Shaping a minibinder against a Campylobacter Panacea domain protein

The binder covers a mostly helical surface on its target, a Panacea domain-containing protein from Campylobacter sp. This surface runs from a patch rich in aromatic side chains, along a helix that mixes hydrophobic and polar residues, to a short tail ending in tryptophan.

Target sequence: MKAIDVARYFLLVASSLEAGDTISNLKMQKMLYYAQGWHFAHFNTPLFDDEIEAWKHGPVVRQVYNEFKKYGRDAISFDELDSFDKNTINSDEQEFITFVFKRLSRISAWELAELTHKEPPYKDNFVEAMNNNIPKDEIKNYFCTKLNEQIIKQKEILLNGTW

The starting design is a 68-residue minibinder with this sequence: MSNKEKLLKLLERYPPEEVTRYIFNGYVERVKGKEELSEKEVREIAVELFEEFLQKYPEARLLFYFSQ

Computed backbone of the complex, before any changes:
């Protein structure tokens, strides 16, 4: 699938929820990064084919960034949905993208960017002024390992945690 | 403490409500009619049910990604 269609589905979900949920370009890029990583960890496949690059403020999908750079720091307009056909996205992917949005919506774009700076896929590939690709296999390996570690940690808490 | 009360105490500080509800319901069925369980036995059943839940609902693993 193309990352721009994932991004438009994020906007569709935001437009459908209460409380005026909005998405800046910076936040969109971080949501795309975590969506890709979590899709690898859960389905063992990429969500989208687009490359993710390591920029100064975290992971970026270049084509999606360029599409929305016209909004600067402002929220991406829901007018971007005018030409969008959600039926190009199957129902399982729609449910997955909705899940990702709900998990990330309350975390600021800057908090997400700071989290990405500490994670090996970004940290191992970021070079000032280079915009290096973050290899898909590094994203996959990190997210699979991290998720497994968290599940092991939860089992340890149940087995050995304080009563 | 009853076997039910032992599990409730173990779960009060642990995983998201969806997961704890599954563990609780499964635990009640497994211990029905049994004598008092040790703390170790309670924890082992809870871990087994946690693993069973994740096998049945693999997407729920993602709920723990940001856990500290």
């Amino acid at each position: 699938m193309k990352a721009i269609d994932v991004a438009r589905y994020f906007l569709l979900v935001a437009s459908s929820l209460e409380a005026g949920d909005t998405i800046s370009n910076l936040k969109m890029q971080k949501m795309l990064y975590y969506a890709q990583g979590w899709h690898f960890a859960h389905f063992n496949t990429p969500l989208f084919d687009d490359e993710i690059e390591a920029w100064k403020h975290g992971p970026v999908v270049r084509q999606v960034y360029n599409e929305f750079k016209k909004y600067g720091r402002d929220a991406i307009s829901f007018d971007e949905l005018d030409s969008f056909d959600k039926n190009t996205i199957n129902s399982d992917e729609q449910e997955f993208i909705t899940f990702v949005f709900k998990r990330l919506s309350r975390i600021s774009a800057w908090e997400l960017a700071e989290l990405t700076h500490k994670e090996p896929p970004y940290k191992d590939n970021f070079v000032e002024a280079m915009n290096n690709n973050i290899p898909k296999d590094e994203i996959k390996n990190y997210f699979c390992t991290k998720l497994n570690e968290q599940i092991i940690k939860q089992k340890e808490i149940l087995l050995n945690g304080t009563w | 403490m009853s076997n039910k009360e032992k599990l409730l105490k173990l779960l009060e500080r642990y995983p998201p409500e969806e997961v704890t509800r599954y563990i609780f319901n499964g635990y009640v069925e497994r211990v029905k009619g049994k004598e008092e369980l040790s703390e170790k036995e309670v924890r082992e059943i809870a871990v087994e049910l946690f693993e069973e839940f994740l096998q049945k609902y693999p997407e729920a693993r993602l709920l723990f990604y940001f856990s500290q």

All structures here are computed, and every outcome is judged from those models without any laboratory measurement. Each variant is made from the best design so far, called the reference, and compared with it. Substitutions are always in the binder.

What happens when E59Y and R61Y put two tyrosines into the binder's fourth helix? Result: the variant ranks lower. Where glutamate meets only target H42, Y59 also reaches target F43, E95, F96 and F99. Binder Y61 stays against target L147 and I151 but lacks arginine's hydrogen bond to the backbone of target A41. This pair alone cannot tell us which substitution is responsible, and neither is kept.

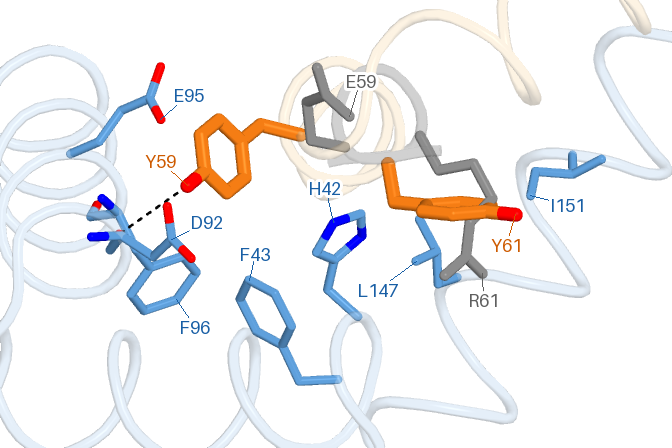
E59Y and R61Y are shown near target H42, F96, L147 and I151, with old side chains in gray, new ones in orange and target residues in blue. Here and below, any dashes link polar atoms that lie close in one sampled model; the text follows the consensus of the predictions, so the two can differ.

What does R43L do in the third helix? Result: it is predicted to be very damaging. Binder R43 hydrogen-bonds to the target backbone at L158 and G161 while lying against L159, N160 and W163. Leucine retains contact with target L159 and W163, but its side chain cannot donate hydrogen bonds. Arginine probably helps hold the target's tail in place, and it stays.

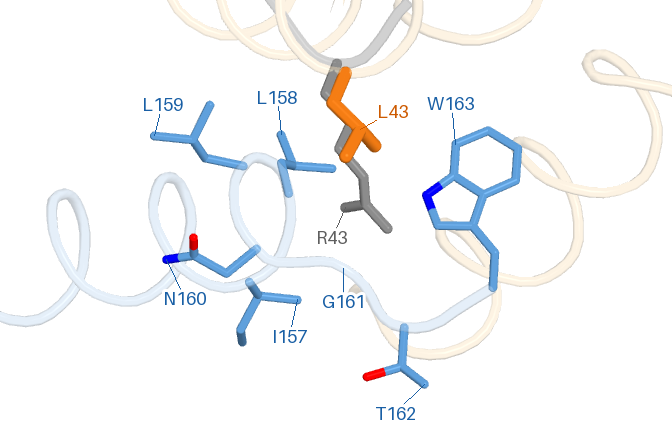
R43L is shown beside the target stretch from I157 to W163.

How do K9R and E51D fare together? Result: the ranking is essentially unchanged, so the reference stands. In the first helix, R9 only grazes target W163, which lysine rests against. In the third, the shorter D51 loses glutamate's packing against target K155 but preserves the salt bridge, which may be why the change costs so little.

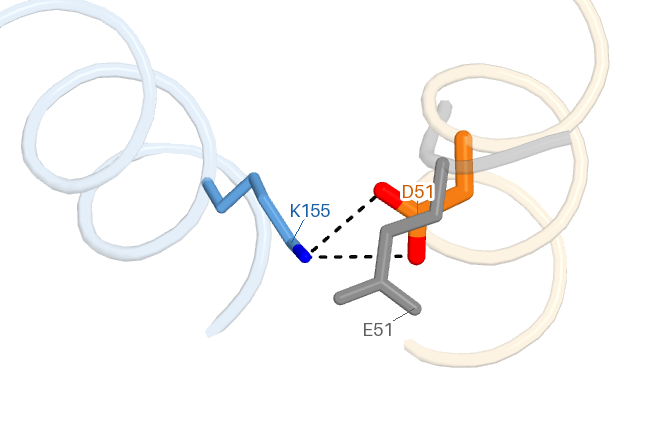
E51D is shown with target K155.

And L62Y, in the fourth helix? Result: the variant comes out far behind in the prediction and is dropped. Leucine and tyrosine both sit against target W38 and F99, so the partners alone do not explain the loss. The larger ring and its hydroxyl may fit poorly between these aromatic residues. Elsewhere, binder Y14 loses touch with target L158, and binder E59 with target H42.

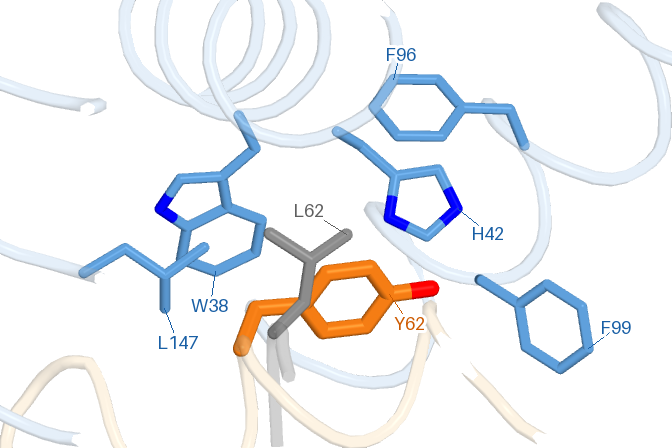
L62Y is shown among target W38, H42, F96, F99 and L147.

What does R61Y do by itself? Result: the predicted effect is negative. Tyrosine keeps the contacts with target L147 and I151 and adds H42, while the hydrogen bond to the backbone of target A41 disappears. This substitution could therefore account for the earlier loss with two tyrosines, leaving the effect of E59Y unknown. Arginine remains.

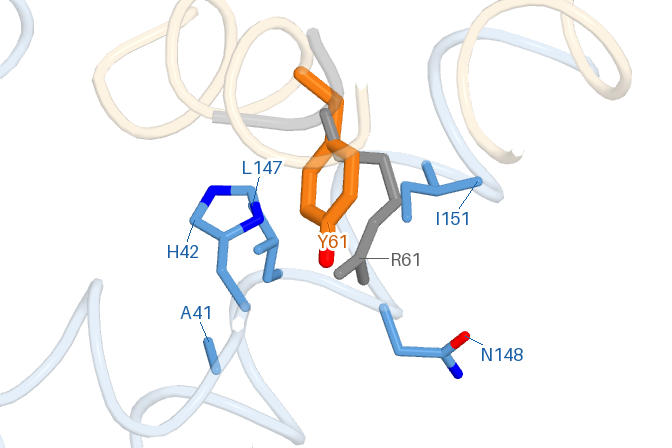
R61Y is shown near target A41, H42, L147, N148 and I151.

Suppose R61F is paired with I23V in the second helix: what follows? Result: the pair is expected to hurt and is set aside. Binder F61 meets target H42 and L147, giving up I151 and the bond to A41. Binder V23 loses isoleucine's faint contact with target L158. The two effects cannot be separated, though the outcome fits the idea that a rigid ring is unsuited to position 61.

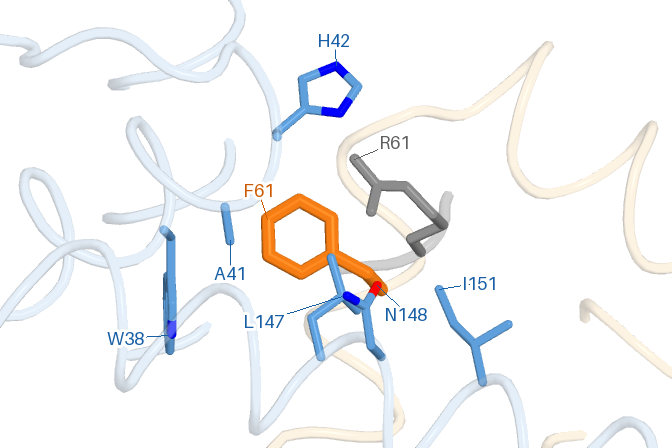
R61F is shown with target W38, A41, H42, L147 and I151.

What about E59L, in the fourth helix? Result: it is expected to help, and this variant becomes the reference. Leucine keeps glutamate's contact with target H42 and adds E95, F96 and F99. A nonpolar side chain plausibly suits those phenylalanines better, and it removes a negative charge from the neighbourhood of target E95. Binder L10 also gains contact with target W163.

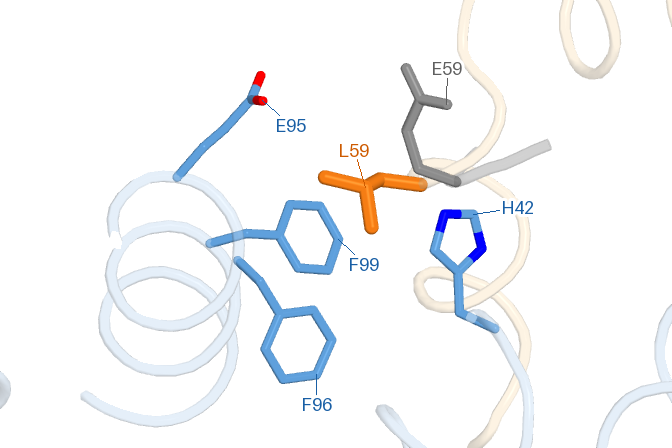
E59L is shown beside target H42, E95, F96 and F99.

With binder L59 in place, how do K4R and R61Y perform? Result: the variant ranks much lower and is discarded. Position 4, in the first helix, has no lasting target contact with either residue. Binder R61 here simply lies against target L147 and I151; tyrosine keeps both and adds hydrogen bonds to target A41 and H42. These gains do not explain the outcome, and they caution against judging a design by its hydrogen bonds alone.

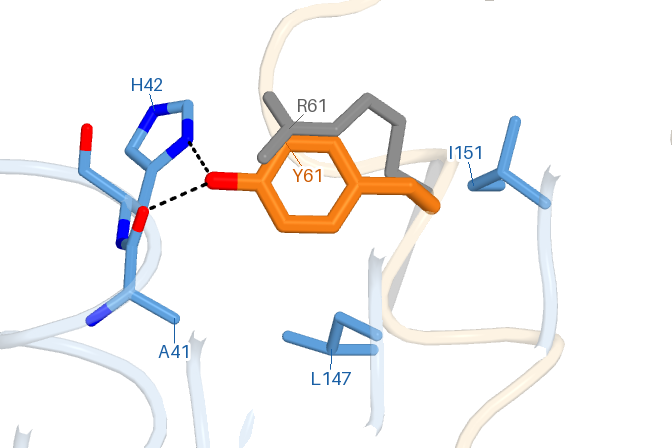
R61Y is shown with target A41, H42, L147 and I151.

How does E51W affect the third helix's contact with the target? Result: the predicted effect is strongly negative, so glutamate stays. Binder E51 lies against target K155 and forms a salt bridge with it. The variant cannot be placed reliably on the target, so its contacts are unknown. Losing the charge, which aspartate preserves, and adding a bulky ring are both plausible causes.

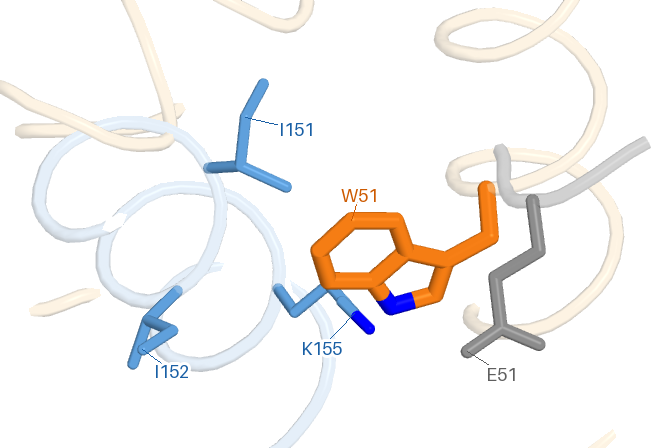
E51W, laid onto the earlier design's pose, is shown near target I151, I152 and K155.

What comes of F66L, in the loop after the fourth helix? Result: the variant comes out behind in the prediction and is not kept. Phenylalanine nestles among target Y34, W38, L104, I107 and L115, whereas leucine reaches only W38. Neighbouring binder S67 also loses its backbone hydrogen bond to target Q150. This hydrophobic pocket seems to need the size and flat face of the ring.

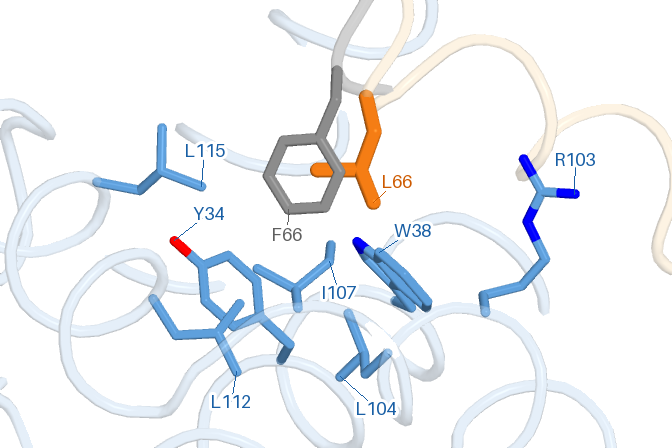
F66L is shown among target Y34, W38, L104, I107 and L115.

What if Y65F, at the end of the fourth helix, is combined with Q68G at the binder's tip? Result: the pair is predicted to be tolerated, with no clear gain, and the reference stands. Binder F65 loses tyrosine's hydrogen bond to target E119 but keeps Y34, W38, F143 and K146 as neighbours and adds Y142 and L147. Binder G68 lacks the backbone hydrogen bond to target K153 and only brushes Q150. At position 65, the ring appears to matter more than the hydroxyl.

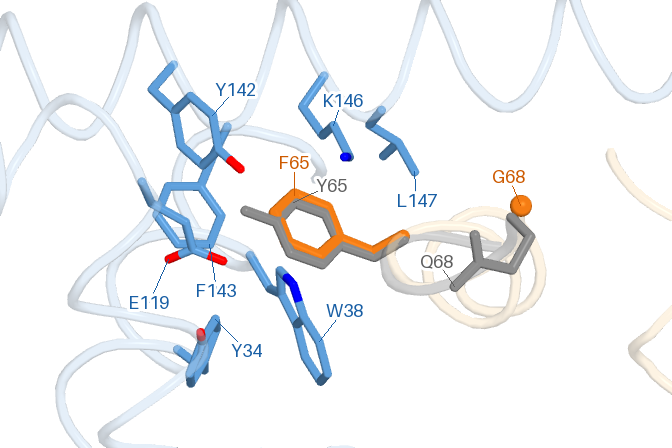
Y65F and Q68G are shown with target Y34, W38, E119, F143 and K146.

How does R43I compare with the reference? Result: it ranks lower, and arginine is retained. Like leucine, isoleucine touches target L159 and W163, but it makes none of the hydrogen bonds that arginine now offers the target backbone at L158, L159 and G161. Both replacements suggest that hydrophobic contact cannot make up for a long donor reaching the carbonyls at a helix end.

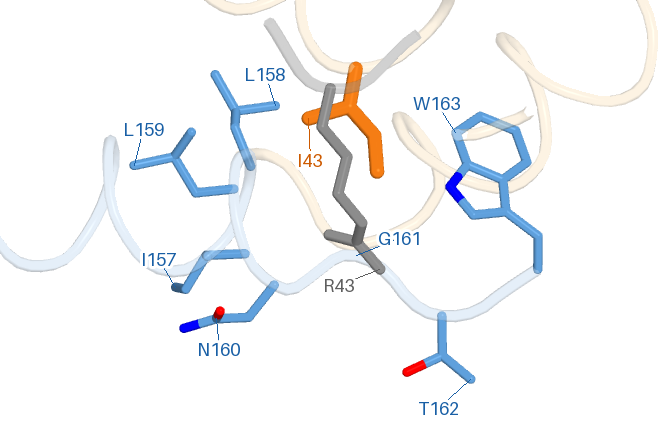
R43I is shown alongside target residues I157 through W163.

What does P15M do in the loop after the first helix? Result: it is predicted to be highly advantageous and joins E59L in the new reference. Proline scarcely reaches target Q154, while methionine lies against both Q154 and L158. Its long, flexible side chain probably fills space that proline leaves open. Binder Y14 also shifts from those two target residues to I157, so local rearrangement may contribute.

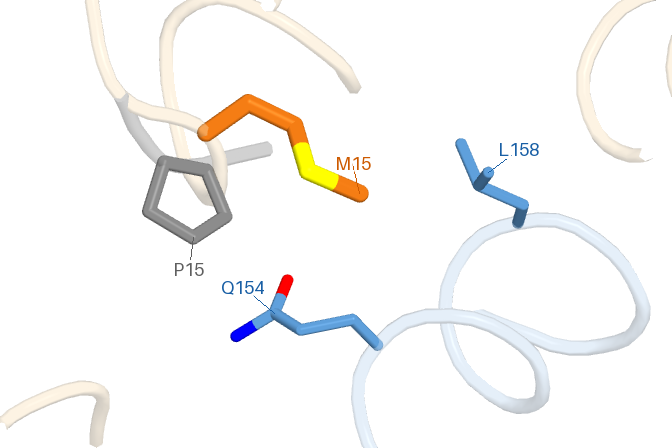
P15M is shown with target Q154 and L158.

What is the effect of V31T, in the second helix? Result: the variant is about level with the reference and is not adopted. Neither valine nor threonine makes steady contact with the target, so the added hydroxyl presumably has little bearing on the interface.

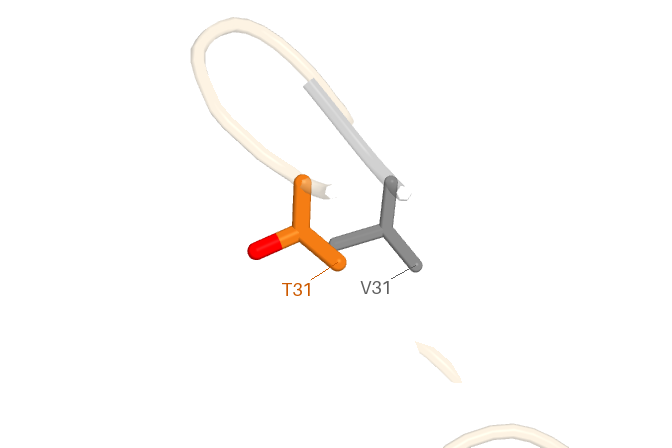
V31T is shown with no target residue close enough to be drawn.

And L10F, in the first helix? Result: the predicted effect is neutral, leaving the reference as it is. Leucine already touches target I157, L158 and W163, and phenylalanine extends this to G161 and T162. Meanwhile binder M15 loses target Q154, and binder R43 loses a hydrogen bond to the backbone of target I157. The gains and losses may cancel.

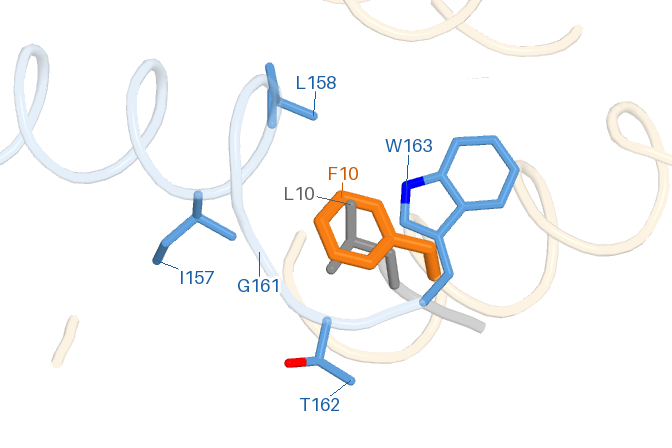
L10F is shown near target I157, L158, G161, T162 and W163.

How does position 61 respond to R61K? Result: lysine is predicted to be tolerated, ranking about the same, and is not carried forward. It lies along target L147 and I151 as arginine does, though without the hydrogen bond that arginine makes to target N148 in this reference. Set against the aromatic variants, this suggests that a flexible, positively charged side chain matters more here than any particular hydrogen bond.

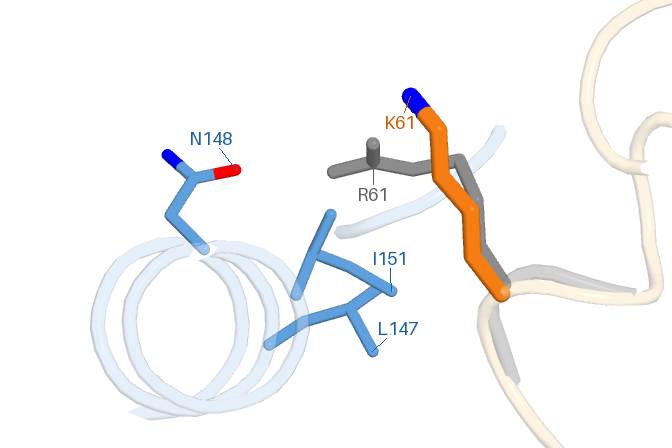
R61K is shown beside target L147, N148 and I151.

What happens with Y65E? Result: it is expected to hurt greatly, so tyrosine stays. Glutamate touches target W38 and L147 and makes a backbone hydrogen bond to K146, but it loses Y34, F143 and the bond to E119. Unlike phenylalanine, it removes the ring and brings a negative charge into a largely aromatic site near target E119, and either change could be costly.

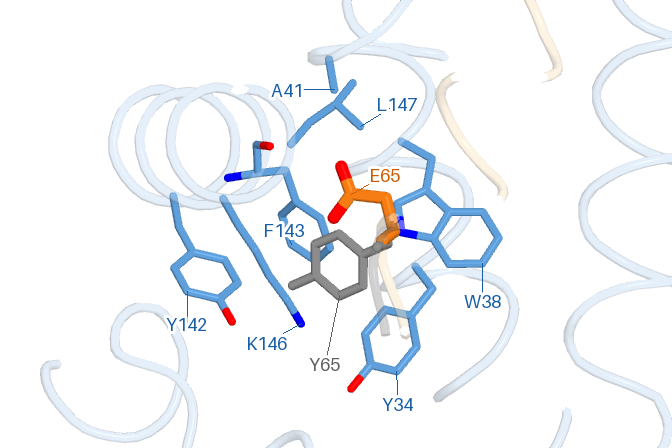
Y65E is shown among target Y34, W38, F143, K146 and L147.

What does N3I do near the start of the first helix? Result: the ranking hardly moves, and the reference is unchanged. Asparagine touches target W163 and hydrogen-bonds to it, whereas isoleucine makes no lasting contact. That interaction appears dispensable, perhaps because several other binder residues surround the same tryptophan.

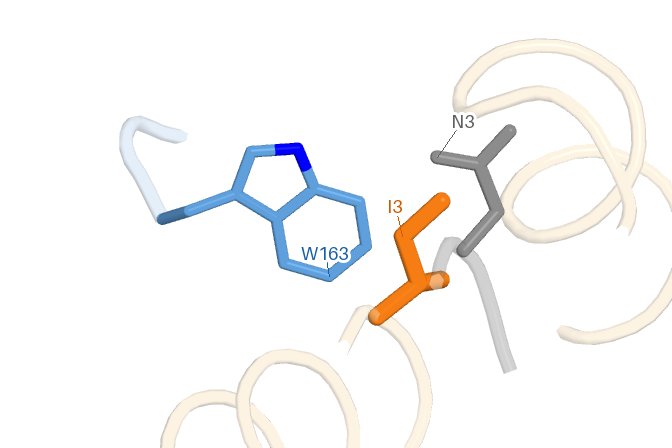
N3I is shown with target W163.

How do L10F and Y14R fare together in the first helix? Result: the variant comes out ahead in the prediction and becomes the reference. Binder F10 adds target T162 to leucine's partners, R14 lies against target I157 as tyrosine does, and binder R13 gains a hydrogen bond to the backbone of target T162. Since L10F alone is neutral against the same reference, the gain appears to require Y14R, either by itself or in concert with F10. The contacts at position 14 do not reveal why.

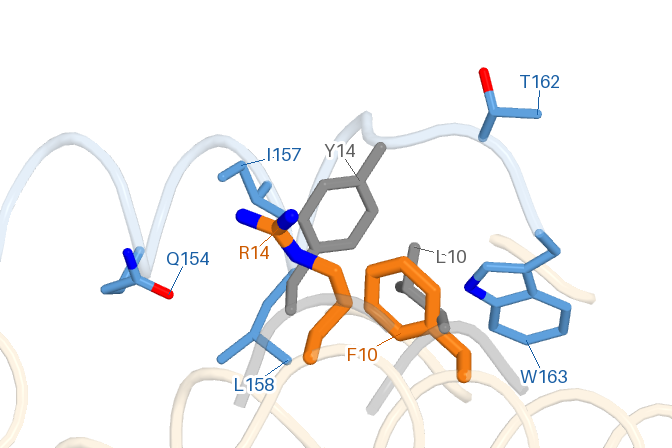
L10F and Y14R are shown near target Q154, I157, L158, T162 and W163.

The best design overall thus carries L10F, Y14R, P15M and E59L. It ranks far higher than the starting design, and its interface is predicted with confidence.

Final sequence: MSNKEKLLKFLERRMPEEVTRYIFNGYVERVKGKEELSEKEVREIAVELFEEFLQKYPLARLLFYFSQ

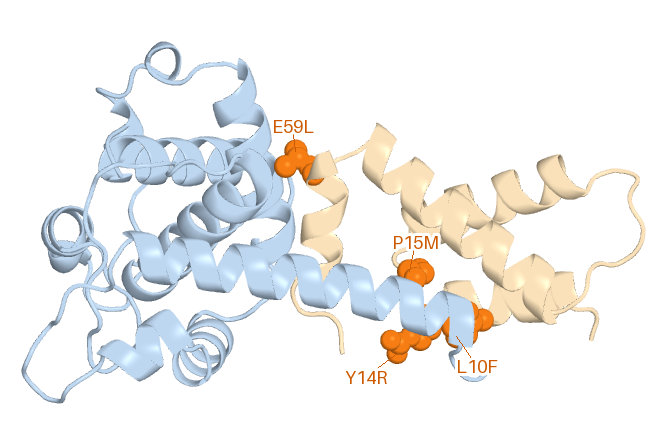
The whole final complex is shown with the target in pale blue, the binder in pale orange and the side chains that differ from the start as orange spheres.

So what does this target want from a binder? At the aromatic patch, the predictions favor rings at binder positions 65 and 66: tyrosine or phenylalanine beside target Y34, W38 and F143, and phenylalanine in the pocket lined by target L104, I107 and L115. They favor leucine at binder positions 59 and 62, next to target F99.

Along the target's last helix, they favor arginine or lysine at binder position 61, an acidic residue at 51 to pair with target K155, and methionine at 15 to reach target L158. Binder V47, F50 and L54 also line this helix, although no variant tests them. At the target's tail, the preference is for binder R43 hydrogen-bonding to the backbone, with the combination of F10 and R14 close by.

The predictions argue against aromatic residues at binder position 61, tyrosine at 62, leucine or isoleucine at 43, tryptophan at 51, glutamate at 65 and leucine at 66. They favor keeping the binder's aromatic anchors and its charged residues at 43, 51 and 61, while adding nonpolar contact where a side chain falls short of a hydrophobic surface, as at 15 and 59.